The target is a *Medicago truncatula* protein of the plant-specific TIGR01589 domain family, and the sequence used may be just one domain of it.

Target: MPIGSMKRVTLEEICNMPSESVKGVTSEDIQQVENLIGQCLRKYMSPKQVVETLLSESKIEPEFTKIVWKKLEEHNAEFFKAYYTRVVLKQQIEQYNILLEKQKEIMDSQQNEVPLPPNSNGSHVSPSNENSESNSDQE

The binder is an antibody Fv, numbered sequentially along each chain.

Starting design: VH: EVQLVESGGGLVKPGGSLKLSCAASGFTFSKHRMSWVRQTPEKRLEWVAMIRAQQGKTYYPDSVKGRFTISRDNAKNTLYLQMSSLRSEDTAMYYCARYDKSLYWAYWGQGTLVTVSS VL: DIQMTQSPASQSASLGESVTITCLASQTIYDFLAWYQQKPGKSPQLLIYAASNLADGVPSRFSGSGSGTKFSFKISSLQAEDFVSYYCQQDFNLPLTFGGGTKLEIK

The two are predicted to dock like this:
């Protein structure tokens, strides 16, 4: 879901908050952060990764990013519910791929000692990772 | 190599004042947000102050707001905690901590002990 | 303020066993959670950041999971040096808050 289709955060919502981190914030500041968040959403970044990235790459203070994120989530609850599921699935797929690489290393180191292991196909069996949420989003 | 060395702890009476220092080395001090975190005798960890990079804004929990002031001298690579109106519940080991890229405290000093008692 | 409820407060286990420590947040903190190890007489050391990522140099027997309000920290195949204290910490909202800690003791 592109950020342009999402219900946006208003200046009034932000300015009515008691936080010092939003003092003097403009509509342009909010739009910048929303656009940057949108770029991160396309990469399936976790909320913490987004905060880190916006600080390091765009010098957006974490407290401001967190406020904008929470308001976007409040306005777009169903999108973020699905988004969090996809973030978790992406992380699980990454961990599973690490385990597959370790298994491949073990199988390669054993190849000279066992000509045909009893279950040679086992190293290529993947549980349902081909149904990863990130791949589903492309369609 | 990142190093953080706290100093300035000691024994102080209730209502007294104390200024802690944290000497930083091995990194570009001015580019990092920093915190003070304390550990009570009951081993509870409590955040007590944060300062953003450069001469950034400061933040405190209600338990110390108005009594503690975090500051930094970027030319001397030193973080400070000015404590006043000290209470017995402020007795703790005080740690200087630096945030890493993940915005968590990956680097801690060894601490300086503050004891507030009559 | 976000209250972090960490359990158990203490846990006994044997070498080679696995243990799980839980933190509950009083409201969502997304994945803004860290786990720290503290050896006696030393400062805390970061083990896990953003709920599930190992900090540099941390052995793979440590792992973290969870998001939202419930988080788990697991040590597989306990080593002698693991029988120390562990803390969770949220960094979503100020004030930054810690769990009460878990002391892991050898049987």
């Amino acid at each position: 879901m592109p950020i342009g289709s999402m219900k946006r955060v208003t200046l009034e919502e932000i300015c009515n908050m008691p936080s010092e981190s939003v003092k003097g914030v403009t509509s342009e500041d909010i739009q910048q952060v929303e656009n940057l968040i949108g770029q991160c959403l396309r990469k399936y970044m976790s909320p913490k990764q987004v905060v880190e990235t916006l600080l390091s790459e765009s010098k957006i203070e974490p407290e401001f990013t967190k406020i904008v994120w929470k308001k976007l989530e409040e306005h777009n609850a169903e999108f973020f519910k699905a988004y969090y599921t996809r973030v978790v699935l992406k992380q699980q797929i990454e961990q599973y791929n690490i385990l597959l690489e370790k298994q491949k290393e073990i199988m390669d180191s054993q190849q000279n000692e066992v000509p045909l292991p009893p279950n040679s196909n086992g190293s290529h069996v993947s549980p349902s990772n081909e149904n990863s949420e990130s791949n589903s989003d492309q369609e | 190599e990142v190093q953080l060395v706290e100093s300035g702890g000691g024994l102080v009476k209730p209502g007294g004042s104390l200024k802690l220092s944290c000497a930083a080395s091995g990194f570009t001090f001015s580019k990092h947000r920093m915190s003070w975190v304390r550990q009570t005798p009951e081993k509870r960890l409590e955040w007590v102050a944060m300062i953003r990079a450069q001469q950034g804004k400061t933040y405190y929990p209600d338990s110390v707001k108005g009594r503690f002031t975090i500051s930094r001298d970027n030319a001397k690579n030193t973080l400070y905690l000015q404590m006043s109106s000290l209470r017995s519940e402020d007795t703790a080991m005080y740690y200087c901590a630096r945030y890493d890229k993940s915005l968590y405290w990956a680097y801690w000093g060894q601490g300086t002990l503050v004891t507030v008692s009559s | 303020d976000i209250q972090m409820t960490q359990s158990p407060a203490s846990q006994s286990a044997s070498l080679g066993e696995s243990v799980t420590i839980t933190c509950l947040a009083s409201q969502t903190i997304y994945d803004f959670l860290a786990w720290y190890q503290q050896k006696p007489g030393k400062s805390p050391q970061l083990l896990i950041y953003a709920a599930s990522n190992l900090a540099d140099g941390v052995p793979s027997r440590f792992s973290g999971s969870g998001s939202g309000t419930k988080f788990s920290f697991k040590i597989s195949s306990l080593q002698a040096e693991d029988f120390v204290s562990y803390y969770c910490q949220q960094d979503f909202n100020l004030p930054l808050t810690f769990g009460g800690g878990t002391k892991l003791e050898i049987k």

The site is mostly helical. Target P47, V51, L55 and P62 offer nonpolar surface among the lysines K48, K66 and K70 and the glutamates E52, E61, E63 and E73. The structures and binding effects described here may be plausible, but all are predicted and none is measured. Each mutant is compared with the baseline, the best design up to that point, which begins as the starting design.

## Light-chain A50L

A50, in CDR-L2, rests against target K48. Replacing it with leucine is predicted to be severely damaging, and the model cannot place the mutant with confidence. There is probably too little room beside the lysine for a branched side chain.

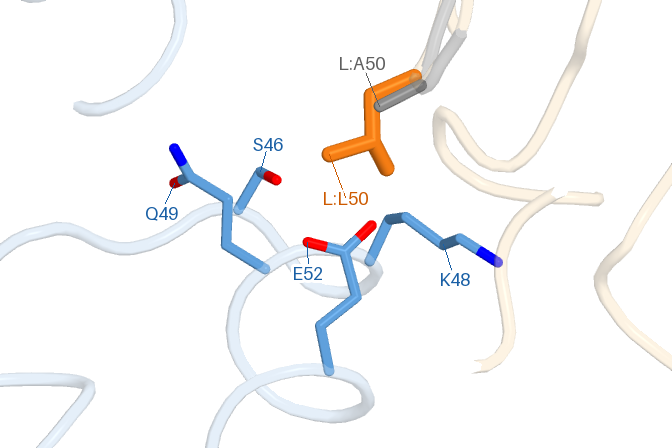
Light-chain A50L on the baseline pose near target S46, K48, Q49 and E52, with the old side chain gray, the new one orange and the target blue. In every panel, a dashed line is a polar contact in that particular model; a bond that most other predictions lack is treated as absent in the text.

## Light-chain F32N

F32, in CDR-L1, lies against target P47, K48, V51 and K66. Asparagine here is expected to hurt badly and yields no reliable pose. A small polar amide presumably cannot replace a ring covering proline, valine and the hydrocarbon stems of the lysines.

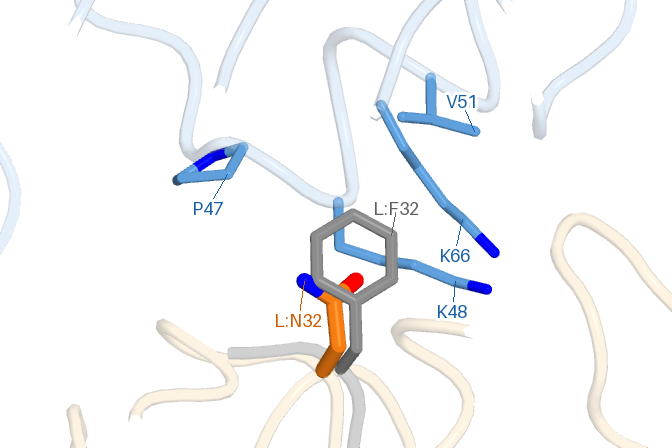
Light-chain F32N on the baseline pose, with target P47, K48, V51 and K66.

## Light-chain D91N

D91, in CDR-L3, forms a salt bridge with target K48 and a backbone hydrogen bond to target K66. The asparagine mutant is far inferior by the score, and its placement is uncertain. Since the change keeps the shape but removes the charge, the salt bridge is the likely loss.

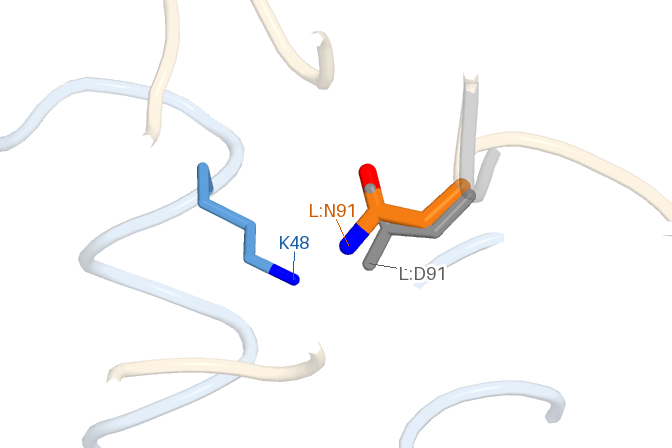
Light-chain D91N on the baseline pose, with target K48.

## Light-chain F32Y

This change adds a hydroxyl to the ring that contacts target P47, K48, V51 and K66. It is predicted to be very damaging, with no dependable pose. Aromatic character alone seems insufficient, perhaps because the hydroxyl is crowded or buried without a partner.

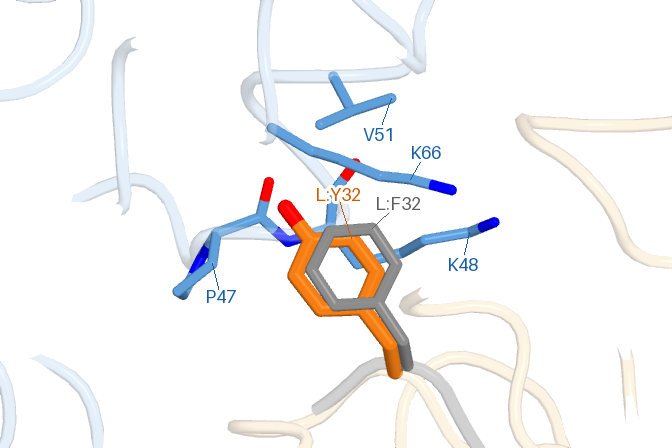
Light-chain F32Y on the baseline pose, with target P47, K48, V51 and K66.

## Light-chain F32R

Arginine now replaces the same phenylalanine, between target K48 and K66. By the score the mutant is much inferior, and it has no convincing pose. Nearby positive charge may contribute, but all three replacements are more polar than phenylalanine, which suggests a snug, nonpolar spot.

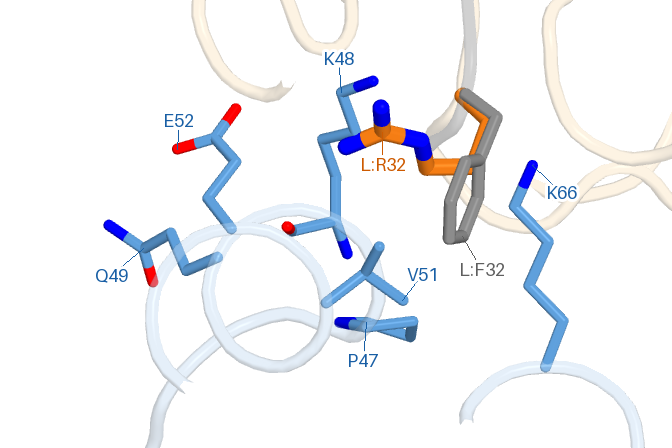
Light-chain F32R on the baseline pose, with target P47, K48, Q49, V51, E52 and K66.

## Heavy-chain S102H

S102, in CDR-H3, makes a backbone hydrogen bond to target K48. Histidine is expected to help, and this mutant becomes the baseline. H102 keeps that bond while also lying against target E52 and hydrogen-bonding to it. The longer side chain apparently reaches a partner that serine cannot.

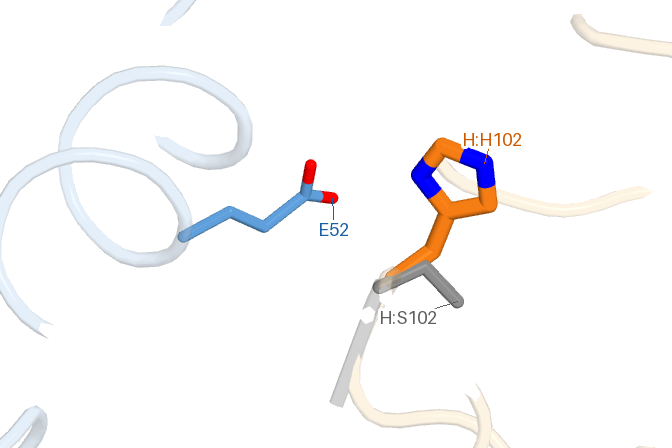
Heavy-chain S102H, with target E52.

## Light-chain Y30E

Y30, in CDR-L1, contacts target P47, E73 and Y84 and hydrogen-bonds to E73. Glutamate is predicted to be highly damaging, leaving the pose unresolved. It probably sacrifices the ring's packing while setting one acid against another.

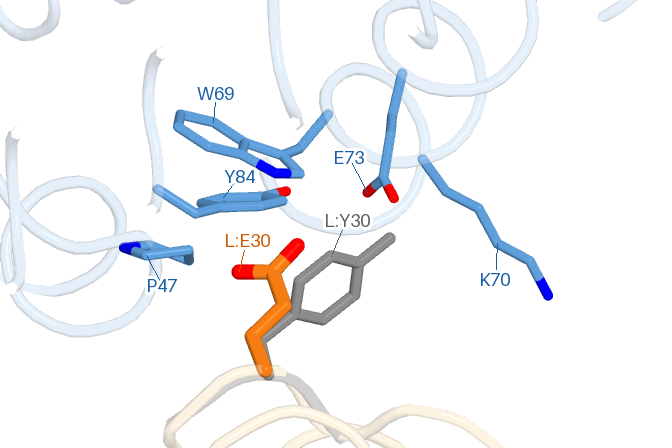
Light-chain Y30E on the baseline pose, with target P47, W69, K70, E73 and Y84.

## Light-chain Y30K

Lysine replaces the same tyrosine beside target P47, E73 and Y84. This change is also expected to hurt greatly, and no trustworthy pose emerges. Lysine could in principle pair with E73, so the poor result with either charge points to the tyrosine's packing and hydrogen bond as what matters.

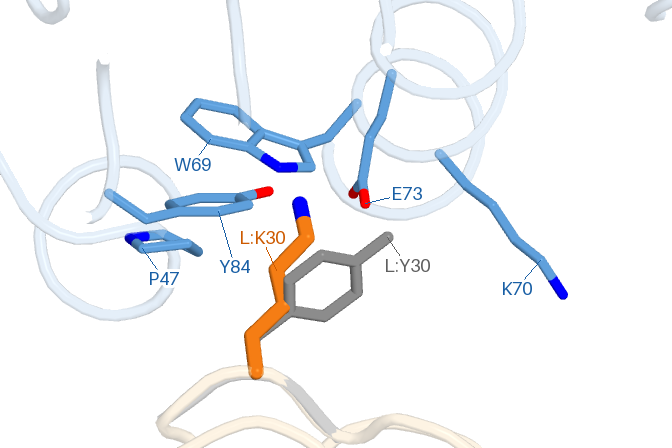
Light-chain Y30K on the baseline pose, with target P47, W69, K70, E73 and Y84.

## Light-chain D31R

D31, in CDR-L1, hydrogen-bonds to target S46 and the backbone of K48, and rests against that lysine. With arginine the design is far inferior by the score and cannot be placed reliably. Aspartate suits the start of a helix, where backbone amides need acceptors, whereas arginine likely loses those bonds and repels K48.

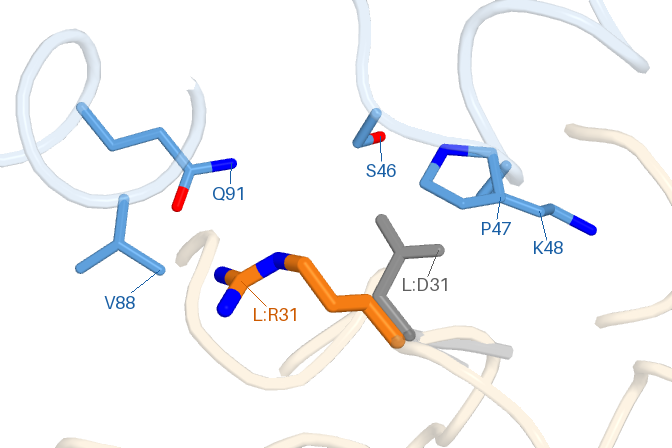
Light-chain D31R on the baseline pose, with target S46, P47, K48, V88 and Q91.

## Heavy-chain H102D

H102 touches target E52 and hydrogen-bonds to it and, through backbone, to K48. Aspartate is expected to hurt, so histidine stays.

D102 makes no lasting target contact, and the pose shifts. Heavy-chain R33 gains a salt bridge to target E52 but leaves P62, heavy-chain L103 leaves target L55, and light-chain D91 loses its bond to target K66. Repulsion from E52 is a plausible cause, consistent with neutral serine and histidine both faring better.

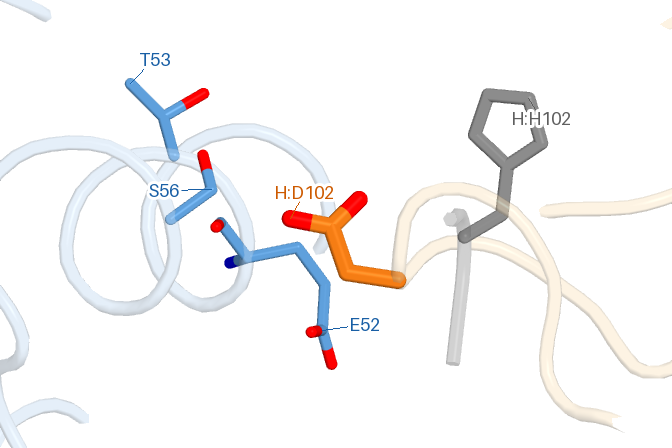
Heavy-chain H102D, with target E52, T53 and S56.

## Heavy-chain Y59R

Y59, in CDR-H2, has no persistent contact with the target. Arginine is predicted to be advantageous and joins H102 in the baseline. The pose shifts, and R59 forms a salt bridge with target E63. The gain probably comes from giving an idle position a charge that complements this acidic patch.

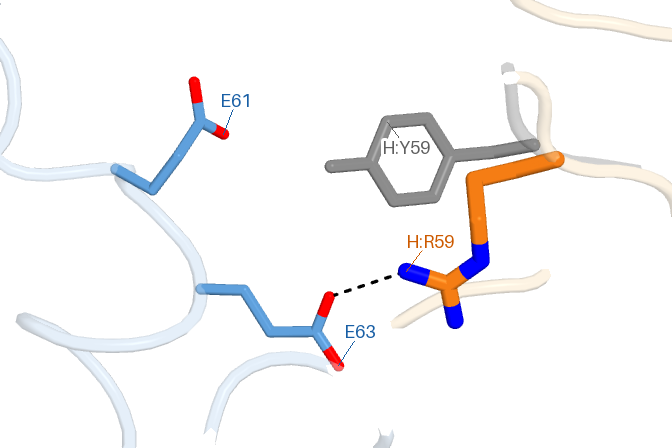
Heavy-chain Y59R, with target E61 and E63.

## Heavy-chain Y104D

Y104, in CDR-H3, leans on target K48. The aspartate mutant is superior by the score and becomes the new baseline. D104 forms a salt bridge with K48, which light-chain D91 also engages. At this position, pairing with the lysine's charge seems worth more than covering it with a ring.

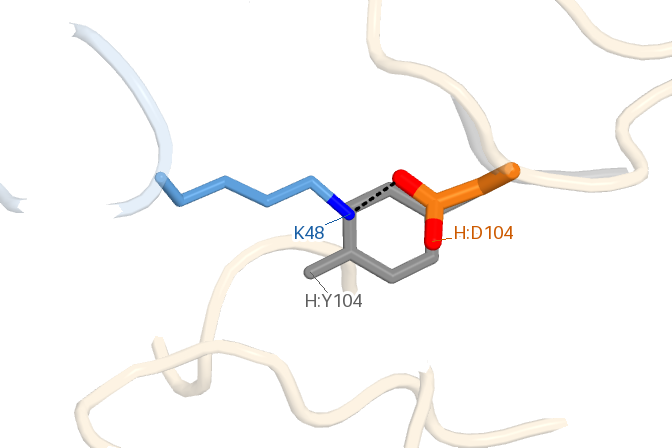
Heavy-chain Y104D, with target K48.

## Light-chain F92S

F92, in CDR-L3, lies against target K66 and makes a backbone hydrogen bond to it. Serine is predicted to be tolerated, with no clear gain, so the baseline keeps phenylalanine.

In a shifted pose, S92 hydrogen-bonds to target K70 instead, as does light-chain N93, and light-chain Y30 packs against that lysine. The new contacts may roughly offset those lost at K66.

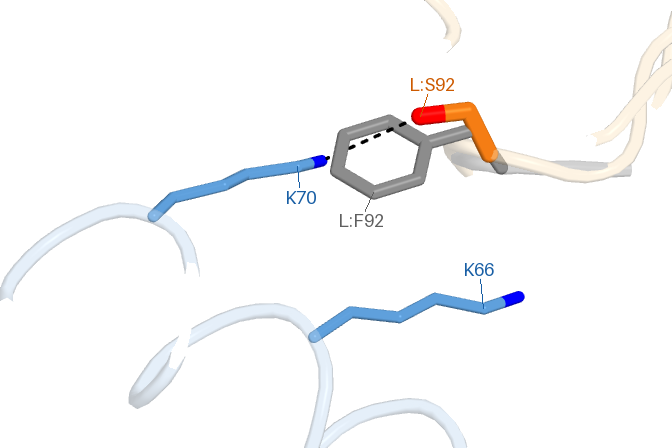
Light-chain F92S, with target K66 and K70.

## Light-chain Q27N

Q27, in CDR-L1, only grazes target K70. Shortening it to asparagine is expected to make little difference, and the change is not kept. The pose shifts and N27 has no stable target contact, suggesting that the original one contributes little.

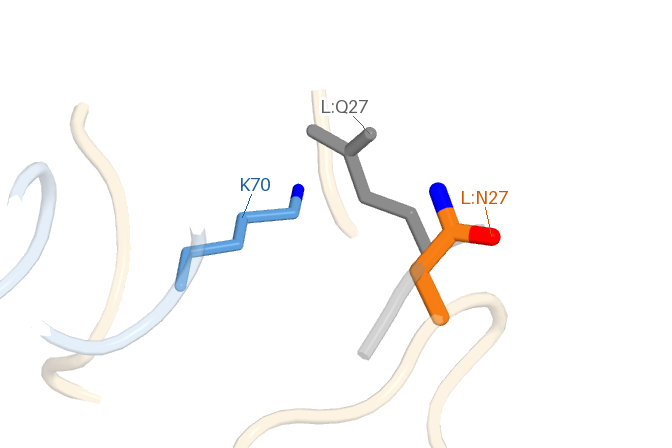
Light-chain Q27N, with target K70.

## The resulting design

The best design combines heavy-chain S102H, Y59R and Y104D with the original light chain. It is far superior to the start by the score, and its interface is predicted with confidence.

Final design: VH: EVQLVESGGGLVKPGGSLKLSCAASGFTFSKHRMSWVRQTPEKRLEWVAMIRAQQGKTRYPDSVKGRFTISRDNAKNTLYLQMSSLRSEDTAMYYCARYDKHLDWAYWGQGTLVTVSS VL: DIQMTQSPASQSASLGESVTITCLASQTIYDFLAWYQQKPGKSPQLLIYAASNLADGVPSRFSGSGSGTKFSFKISSLQAEDFVSYYCQQDFNLPLTFGGGTKLEIK

In this model, heavy-chain H32, A53, R98 and K101 also meet the target's C-terminal tail around N135, D137 and E139. No mutant tests those contacts, so their value is unknown.

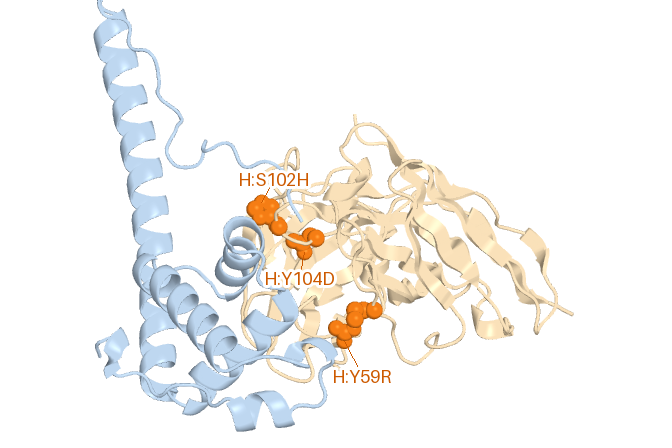
The final complex, with the target pale blue, the binder pale orange and the changed side chains as orange spheres.

## What this target wants

The predictions favor surrounding target K48 with acids: light-chain D91 and heavy-chain D104 for its charge, and light-chain D31 for its backbone and nearby S46. They also favor phenylalanine at light-chain 32 over target P47 and V51, tyrosine at light-chain 30 against target E73 and Y84, and a small residue at light-chain 50.

On the heavy chain, the preferred partners are histidine at 102 for target E52 and arginine at 59 for target E63. Heavy-chain R33 and R52 pair with target E61, and heavy-chain L103 covers target L55 and P62, although these three are never varied.

Light-chain 27 and 92 appear more forgiving. The changes to avoid, by these predictions, are added bulk at light-chain 50, polarity at 32, charge at 30, loss of the acid at 31 or 91, and an acid at heavy-chain 102 facing target E52.